The starting design was an antibody Fv directed at a 4'-phosphopantetheinyl transferase domain-containing protein. All structures and binding effects described here were computed, not observed in experiments.

Target sequence: MIGNDIIDLRQAMLESNWRRKGYLDKLFSTKEQNWILKAKDQTQMVWLLWSMKESAYKIHSRRNNWRAFAPLKLTCQTLEIKGERVTGNVQCENITFFTQSMLSQHFIHTVATEQYPLPTIKVSISSYNPMDPSYRNTDPATVSHHGRYLALAYL

Starting design: VH: EVQLVESGGGLVQPGGSLRLSCAASGFTFDDYRMHWVRQAPGKGLEWVGWINPDNGDTNYADSVKGRFTISADTSKNTAYLQMNSLRAEDTAVYYCARQEEAPYPSPNAKIALDYWGQGTLVTVSS VL: DIQMTQSPSSLSASVGDRVTITCRASQDIYNNLAWYQQKPGKAPKLLIYSASSLESGVPSRFSGSGSGTDFTLTISSLQPEDFATYYCQQTYDLPFTFGQGTKVEIK

Predicted starting complex, target first:
Amino acid sequence: MIGNDIIDLRQAMLESNWRRKGYLDKLFSTKEQNWILKAKDQTQMVWLLWSMKESAYKIHSRRNNWRAFAPLKLTCQTLEIKGERVTGNVQCENITFFTQSMLSQHFIHTVATEQYPLPTIKVSISSYNPMDPSYRNTDPATVSHHGRYLALAYL
Amino acid sequence: EVQLVESGGGLVQPGGSLRLSCAASGFTFDDYRMHWVRQAPGKGLEWVGWINPDNGDTNYADSVKGRFTISADTSKNTAYLQMNSLRAEDTAVYYCARQEEAPYPSPNAKIALDYWGQGTLVTVSS
Amino acid sequence: DIQMTQSPSSLSASVGDRVTITCRASQDIYNNLAWYQQKPGKAPKLLIYSASSLESGVPSRFSGSGSGTDFTLTISSLQPEDFATYYCQQTYDLPFTFGQGTKVEIK
Repeated sequence: MIGNDIIDLRQAMLESNWRRKGYLDKLFSTKEQNWILKAKDQTQMVWLLWSMKESAYKIHSRRNNWRAFAPLKLTCQTLEIKGERVTGNVQCENITFFTQSMLSQHFIHTVATEQYPLPTIKVSISSYNPMDPSYRNTDPATVSHHGRYLALAYL
Repeated sequence: EVQLVESGGGLVQPGGSLRLSCAASGFTFDDYRMHWVRQAPGKGLEWVGWINPDNGDTNYADSVKGRFTISADTSKNTAYLQMNSLRAEDTAVYYCARQEEAPYPSPNAKIALDYWGQGTLVTVSS
Repeated sequence: DIQMTQSPSSLSASVGDRVTITCRASQDIYNNLAWYQQKPGKAPKLLIYSASSLESGVPSRFSGSGSGTDFTLTISSLQPEDFATYYCQQTYDLPFTFGQGTKVEIK
């Protein structure tokens, strides 16, 4: 199983304010908060870590019929950043989810898997056209959209 | 009790300046995004811009960008709209309104102006 | 900019009537739509957010429906205090554009 999450960075700015008092404490561990506070682009780090949690949650909720999203139970453990690409993992209970992310000025996209080493995953990121559902006919393993962006992932 | 009270409207000549205030009470000011919306006489509503009082981040409609500045003073629970280089087409009732901030990005996040002040009239005329 | 088109621009109705107002977005805005009521000389008042969620303190005779590009505000049994102008607003992308308004008048 794989899960994904795409975040339109402009849309995220319209919806939420991660700098609000108490925000980081509700969603992120002390280690994760330290990564955010020390990052050159703090907003990018916030949404990278969030997309990792969301991608892992998609897999975990299907397996365990989990109805309540509890971000503090999904802990990002490692990050390896190489330019615009990031690999890492998310720990939840006794399960490890492995992630790969693409960073840009406009969006962040993360794919999570249960498999290690990471399988070959084909990713397509395009403009979301809400009037055109034809992307579903390509049979993607997981789909995410936010704001202006549609992200498809294939095994 | 939530209150938003605009003040500072009046008559001003083209090219002039005016500063509007929006005094807030009855809620945690820093937890809300503050918006300015205007309505020309007999016309519909037009979004002007917003501010996050917590950190001072702002955004503006293209029609006012470079001429208008939104600011906030959290110690006074007040947002401000500084209007410079005023034009006849800026004639309107100016409302402030608040938006509750979502906890995280989501396709289902609420964005709405859940409380509005009474408005203050700005008339730009020779 | 996302254009919001309301229909009709005005209507006349009697107390007790069912009233339907429509709003169409120029692109998919999902459920990012709010409805406001404005009486003459007064500020707008939020009725509906997220297309169909009723704001606290708003009477249950108001309801919203739709997603994507086509949205509807319904007043199930019009009351005397409901004669006003109604605006939709998209909150999907900046600027947060409004419809031109629908005036509901007493018949």

Heavy- and light-chain residues carry the prefixes H: and L:, and target residues have none. Numbering runs sequentially along each chain and follows no antibody scheme.

The Fv sat over a target helix ending in M13, L14 and E15, and over the loop after it. H:W50, H:I111, L:L94 and L:F96 surrounded L14, while H:R33 hydrogen-bonded to the backbone of M13, L14 and S16. CDR-H3 ran past E15 toward Y23, W47 and W50. The light chain met R10, Y128, P130, H145 and G147.

## Variant 1: L:F96->D

Substituting L:F96->D in CDR-L3 was predicted to impair binding severely. The phenylalanine had rested against L14, and the variant could not be placed reliably on the target. A carboxylate is costly to bury beside a leucine, so the loss of a nonpolar partner for L14 was a likely cause.

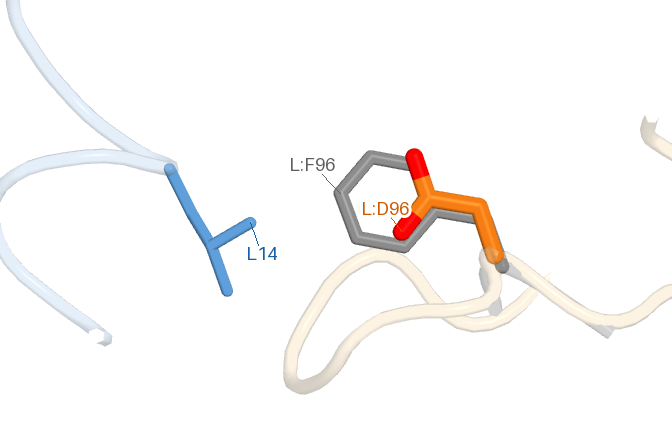
L:F96->D near L14, overlaid on the earlier design's pose, with the old side chain gray, the new one orange and target residues blue. These views use one predicted model apiece and draw its polar contacts as dashes; the description keeps to bonds found in a majority of the models.

## Variant 2: H:P105->F

The calculation strongly disfavored H:P105->F in CDR-H3. Proline had nestled among A12, W47 and H146, whereas phenylalanine gave no dependable model of the complex. The larger ring may not have fitted there, and the loop also lost proline's backbone restraint.

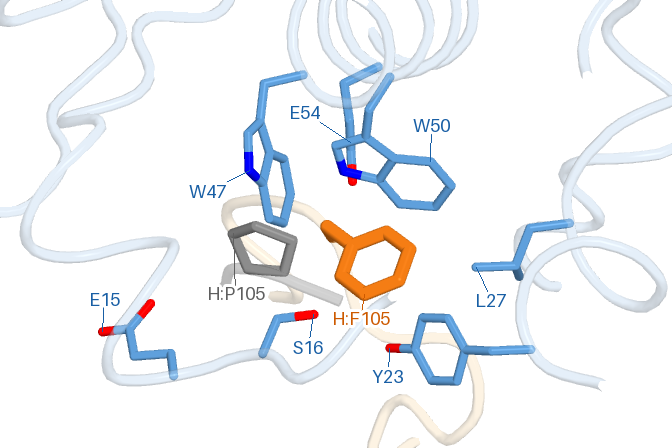
H:P105->F with target residues including Y23, W47 and W50.

## Variant 3: H:Y104->P

With H:Y104->P, one position earlier in the loop, predicted affinity was far lower. Tyrosine had lain against the target's W50, and the variant's binding mode was uncertain. Proline offered little reach toward W50 and made a run of three prolines, which may have distorted the loop.

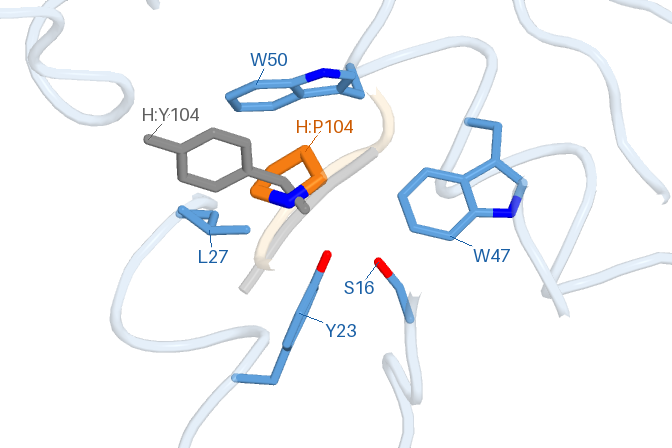
H:Y104->P with Y23, L27, W47 and W50.

## Variant 4: L:Y92->F

The CDR-L3 substitution L:Y92->F was predicted to improve binding, and this variant became the current lead. Tyrosine had touched G147 and hydrogen-bonded to its backbone. Phenylalanine instead packed against R10 and R148, with its own backbone hydrogen-bonded to R10, while L:D93 lost its salt bridge to R10. Removing the hydroxyl may have freed the ring to settle against the arginines, whose long chains and flat ends suit aromatic partners.

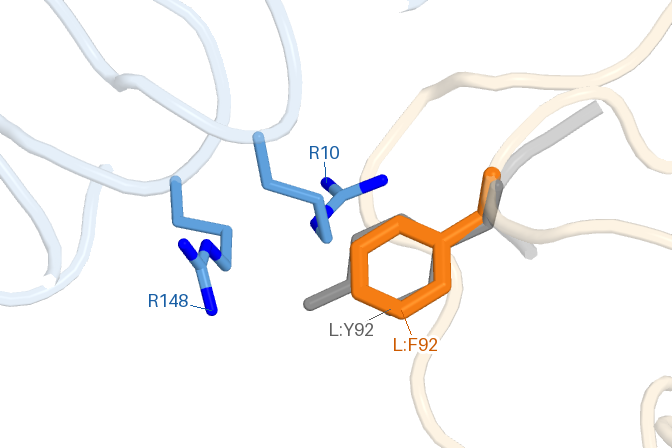
L:Y92->F with R10 and R148, the old binder overlaid on the new pose.

## Variant 5: H:E101->Y

Adding H:E101->Y in CDR-H3 gave a variant predicted to bind much more tightly, and it took over as the current lead. Glutamate had touched N17 and, in the preceding lead, formed a salt bridge with R20. Tyrosine lay across S16, N17 and R20 and hydrogen-bonded to N17. A broad ring with a polar tip seemed to suit this loop better than a negative charge did.

Elsewhere, the salt bridge between L:D93 and R10 returned, H:W50 gained packing on M13, and L:Y30 on Y128. H:R33 stopped packing against L14, and L:S67 left P130.

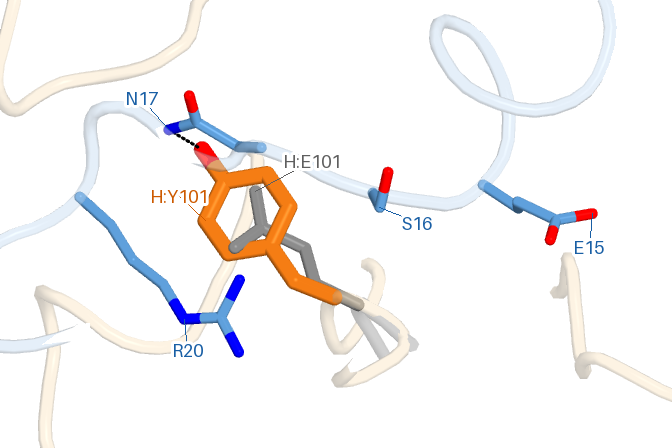
H:E101->Y with E15, S16, N17 and R20.

## Variant 6: H:R33->H and L:F96->Y

Together, H:R33->H in CDR-H1 and L:F96->Y in CDR-L3 were strongly disfavored by the calculation. The arginine had bonded to the backbone of M13, L14 and S16, and the phenylalanine had flanked L14. No trustworthy pose emerged. Histidine lacks arginine's reach and spread of hydrogen-bond donors, and tyrosine brought a polar group toward the leucine. Either could have been responsible.

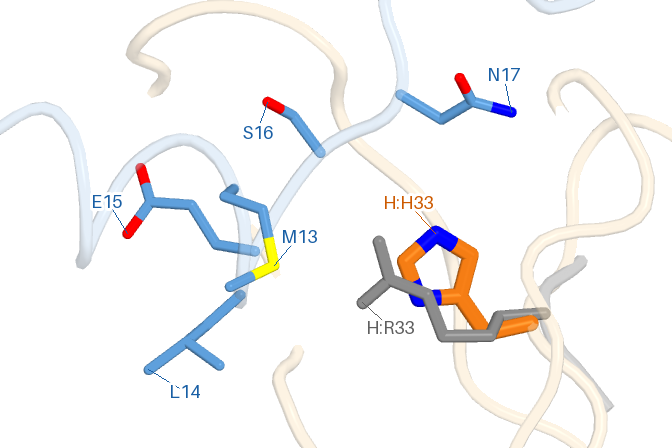
H:R33->H near M13, L14 and S16, with the variant overlaid on the earlier design's pose.

## Variant 7: H:Y101->D and H:A102->G

Predicted affinity fell sharply with the CDR-H3 pair H:Y101->D and H:A102->G. Aspartate still touched N17 and R20 and hydrogen-bonded to the N17 backbone, but lost tyrosine's contact with S16. Glycine kept the backbone-to-backbone bond with E15 and added bonds to S16 and R20, but lacked alanine's packing on E15.

H:R33 regained packing on L14 while losing its bond to S16, and H:W50 lost M13. The new hydrogen bonds apparently could not offset smaller side chains and a more flexible loop, though the two substitutions' effects were not separable.

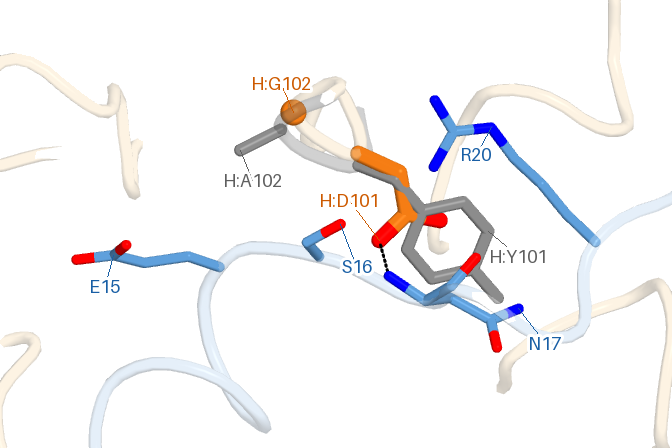
H:Y101->D and H:A102->G with E15, S16, N17 and R20.

## Variant 8: L:N32->F

In CDR-L1, L:N32->F left predicted affinity about the same and was not kept. Asparagine's hydrogen bond to Q11 gave way to phenylalanine packing against Q11 and G147. The polar and nonpolar interactions appeared to be of similar value here.

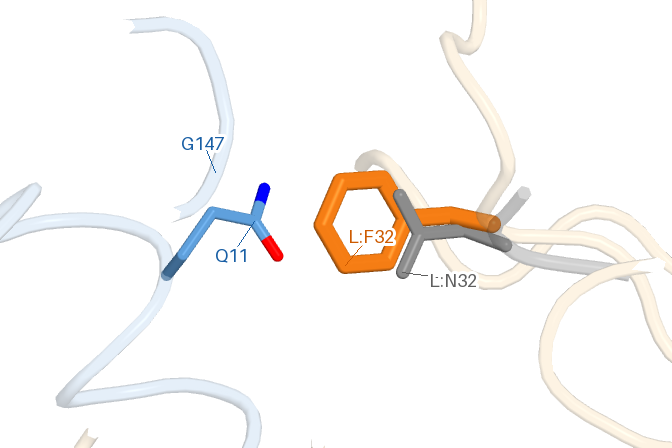
L:N32->F with Q11 and G147.

## Variant 9: H:N52->Q

The variant carrying H:N52->Q in CDR-H2 was predicted to bind more weakly than the current lead. Asparagine had only grazed N17, and the longer glutamine packed against it.

CDR-H3 contacts shifted as well. H:A102 gained a backbone bond with N17 but lost its packing on E15, H:P103 exchanged its hydrogen bond to Y23 for packing, and H:Y104 reached L27. This rearrangement may have cost more than it gained, but the contacts gave no clear explanation.

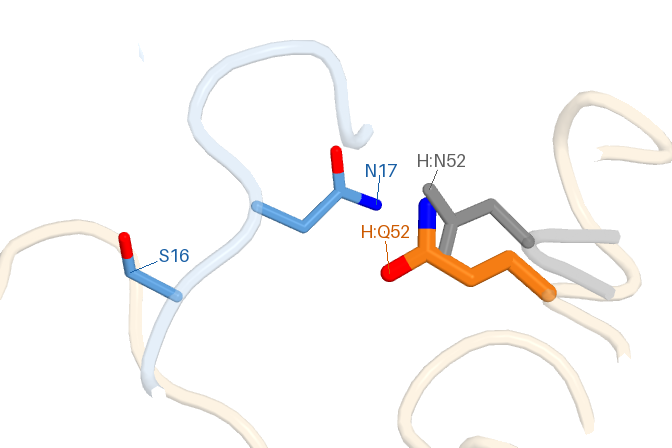
H:N52->Q with S16 and N17.

## Variant 10: H:P105->H

Introducing H:P105->H in CDR-H3 was predicted to impair binding greatly. In the current lead, proline fitted against I7, A12, W47 and H146, while histidine left the complex without a well-defined pose. Taken with the phenylalanine result, this suggested a site that preferred a compact, rigid residue to an aromatic ring, polar or not.

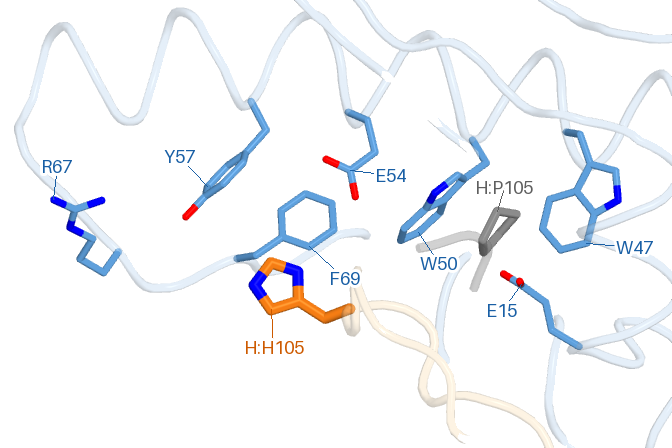
H:P105->H near W47, W50 and E54, with the variant overlaid on the earlier design's pose.

## Variant 11: H:P103->G and L:L94->M

Combining H:P103->G in CDR-H3 with L:L94->M in CDR-L3 made predicted affinity much lower. The proline's backbone had hydrogen-bonded to Y23, and the leucine had packed against L14. The variant could not be modelled convincingly on the target. Glycine may have loosened the loop, or the more flexible methionine may have fitted L14 poorly, but neither was tested alone.

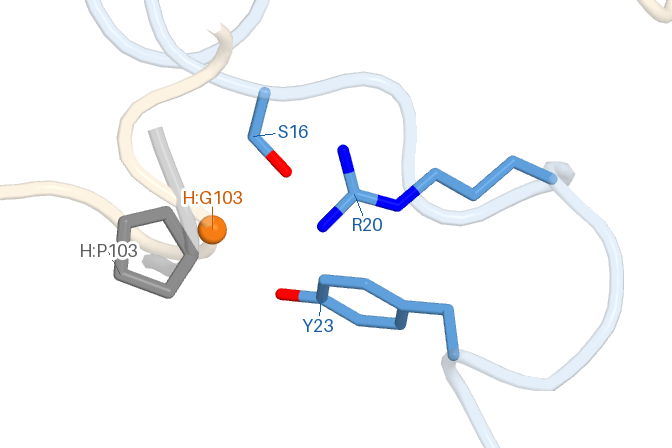
H:P103->G with S16, R20 and Y23.

## Variant 12: H:Y104->R

The calculation was essentially indifferent to H:Y104->R in CDR-H3, so tyrosine stayed. Arginine preserved the packing on the target's W50, reached F69 and formed a salt bridge with E54. The cost of desolvating its charge may have cancelled those gains. Unlike proline, both tyrosine and arginine offer a long side chain with a flat face to lay against tryptophan.

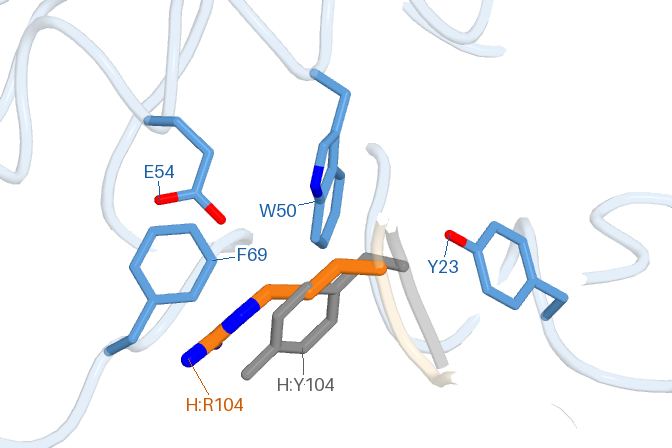
H:Y104->R with Y23, W50, E54 and F69.

## Variant 13: H:A102->P

With H:A102->P in CDR-H3, the Fv was predicted to bind far more weakly. Alanine had packed against E15 and shared a backbone-to-backbone hydrogen bond with it. No reliable pose was found for proline, which has no amide hydrogen and restricts the backbone. Either property could have disrupted that close pairing.

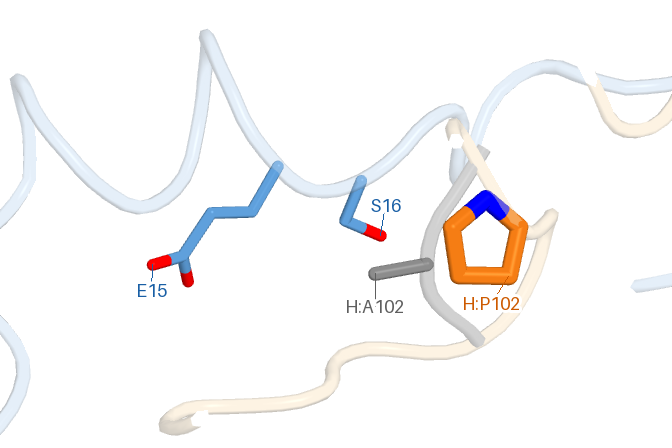
H:A102->P with E15 and S16.

## Variant 14: H:N55->Q and L:N31->Y

The pair H:N55->Q in CDR-H2 and L:N31->Y in CDR-L1 was favored by the calculation, and both entered the current lead. H:N55 had only brushed N17 and R19. Glutamine hydrogen-bonded to N17 and the R19 backbone, and packed against R19.

L:N31 had made no lasting contact, whereas tyrosine packed against Y128 and G147 and bonded to the G147 backbone. L:Y30 gave up Y128, and the framework residue L:S67 regained P130. Both longer side chains seemed to bridge gaps at the rim of the interface, but their individual contributions were unknown.

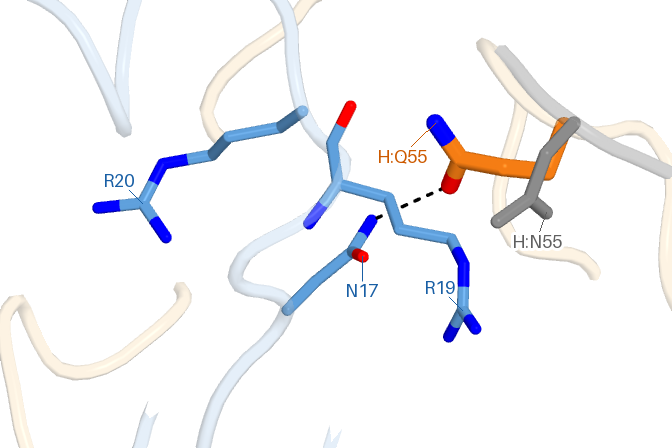
H:N55->Q with N17, R19 and R20.

## Variant 15: H:D31->N

Predicted binding was roughly unchanged by H:D31->N in CDR-H1, and the current lead was retained. Aspartate's salt bridge with R20 dwindled to a glancing contact, while neighbouring H:D30 formed a salt bridge with K21. One ion pair may simply have replaced the other.

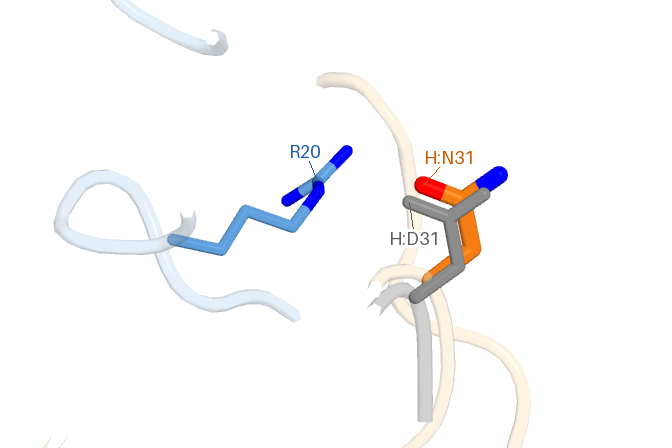
H:D31->N with R20.

## Variant 16: H:Y101->V

The calculation disfavored H:Y101->V in CDR-H3, so it was not carried forward. Valine still touched S16, N17 and R20 but lost the hydrogen bond to N17. Since glutamate had also fared worse than tyrosine, the position probably benefited from broad packing and hydrogen bonding together.

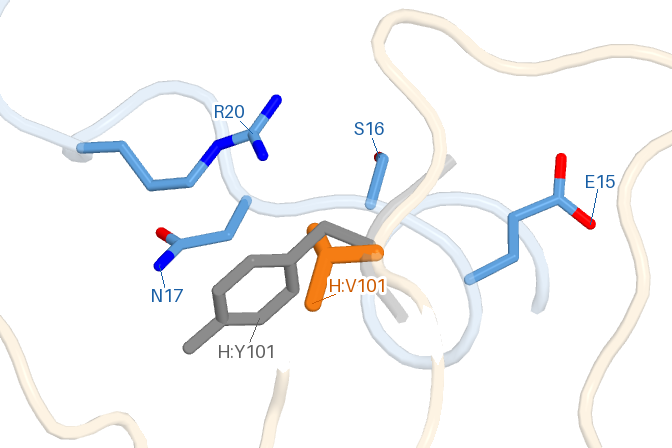
H:Y101->V with E15, S16, N17 and R20.

## The final design and the target's preferences

The best design was variant 14, carrying H:E101->Y, H:N55->Q, L:N31->Y and L:Y92->F. Its predicted affinity was far higher than that of the starting design, and its interface was modelled with confidence.

Final design: VH: EVQLVESGGGLVQPGGSLRLSCAASGFTFDDYRMHWVRQAPGKGLEWVGWINPDQGDTNYADSVKGRFTISADTSKNTAYLQMNSLRAEDTAVYYCARQEYAPYPSPNAKIALDYWGQGTLVTVSS VL: DIQMTQSPSSLSASVGDRVTITCRASQDIYYNLAWYQQKPGKAPKLLIYSASSLESGVPSRFSGSGSGTDFTLTISSLQPEDFATYYCQQTFDLPFTFGQGTKVEIK

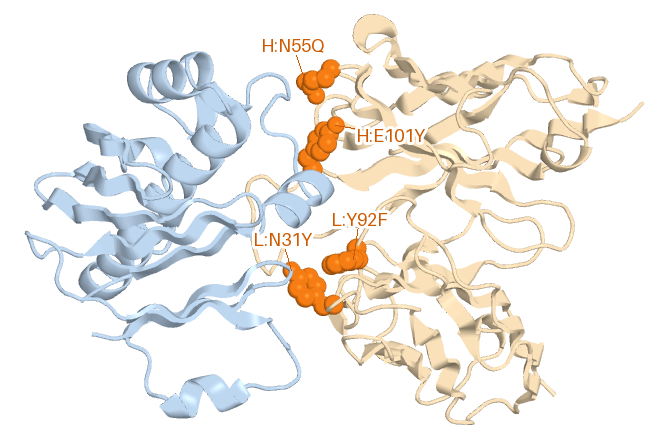
The whole final complex, with the target pale blue, the binder pale orange and side chains that differ from the start as orange spheres.

At the centre, the predictions favored a nonpolar surround for L14, supplied by L:F96, L:L94, H:W50 and H:I111, with H:R33 bonding to the nearby target backbone. In CDR-H3 they favored H:A102 paired with E15, and compact H:P105 against I7, A12, W47 and H146. H:104 accepted either tyrosine or arginine beside the target's W50. The support for H:R33, H:P103 and L:L94 came only from paired substitutions.

The computed gains lay around this core: tyrosine at H:101 across S16, N17 and R20, phenylalanine at L:92 against R10 and R148, and, jointly, glutamine at H:55 and tyrosine at L:31 reaching the target's loops. L:32 and H:31 tolerated the alternatives tried.

The predictions argued against a negative charge at L:96, aromatic rings at H:105, proline at H:102 or H:104, acidic or small side chains at H:101, and glutamine at H:52. An added salt bridge or hydrogen bond did not by itself ensure higher predicted affinity. The favored designs extended their reach at the edges while preserving the fit around L14 and E15.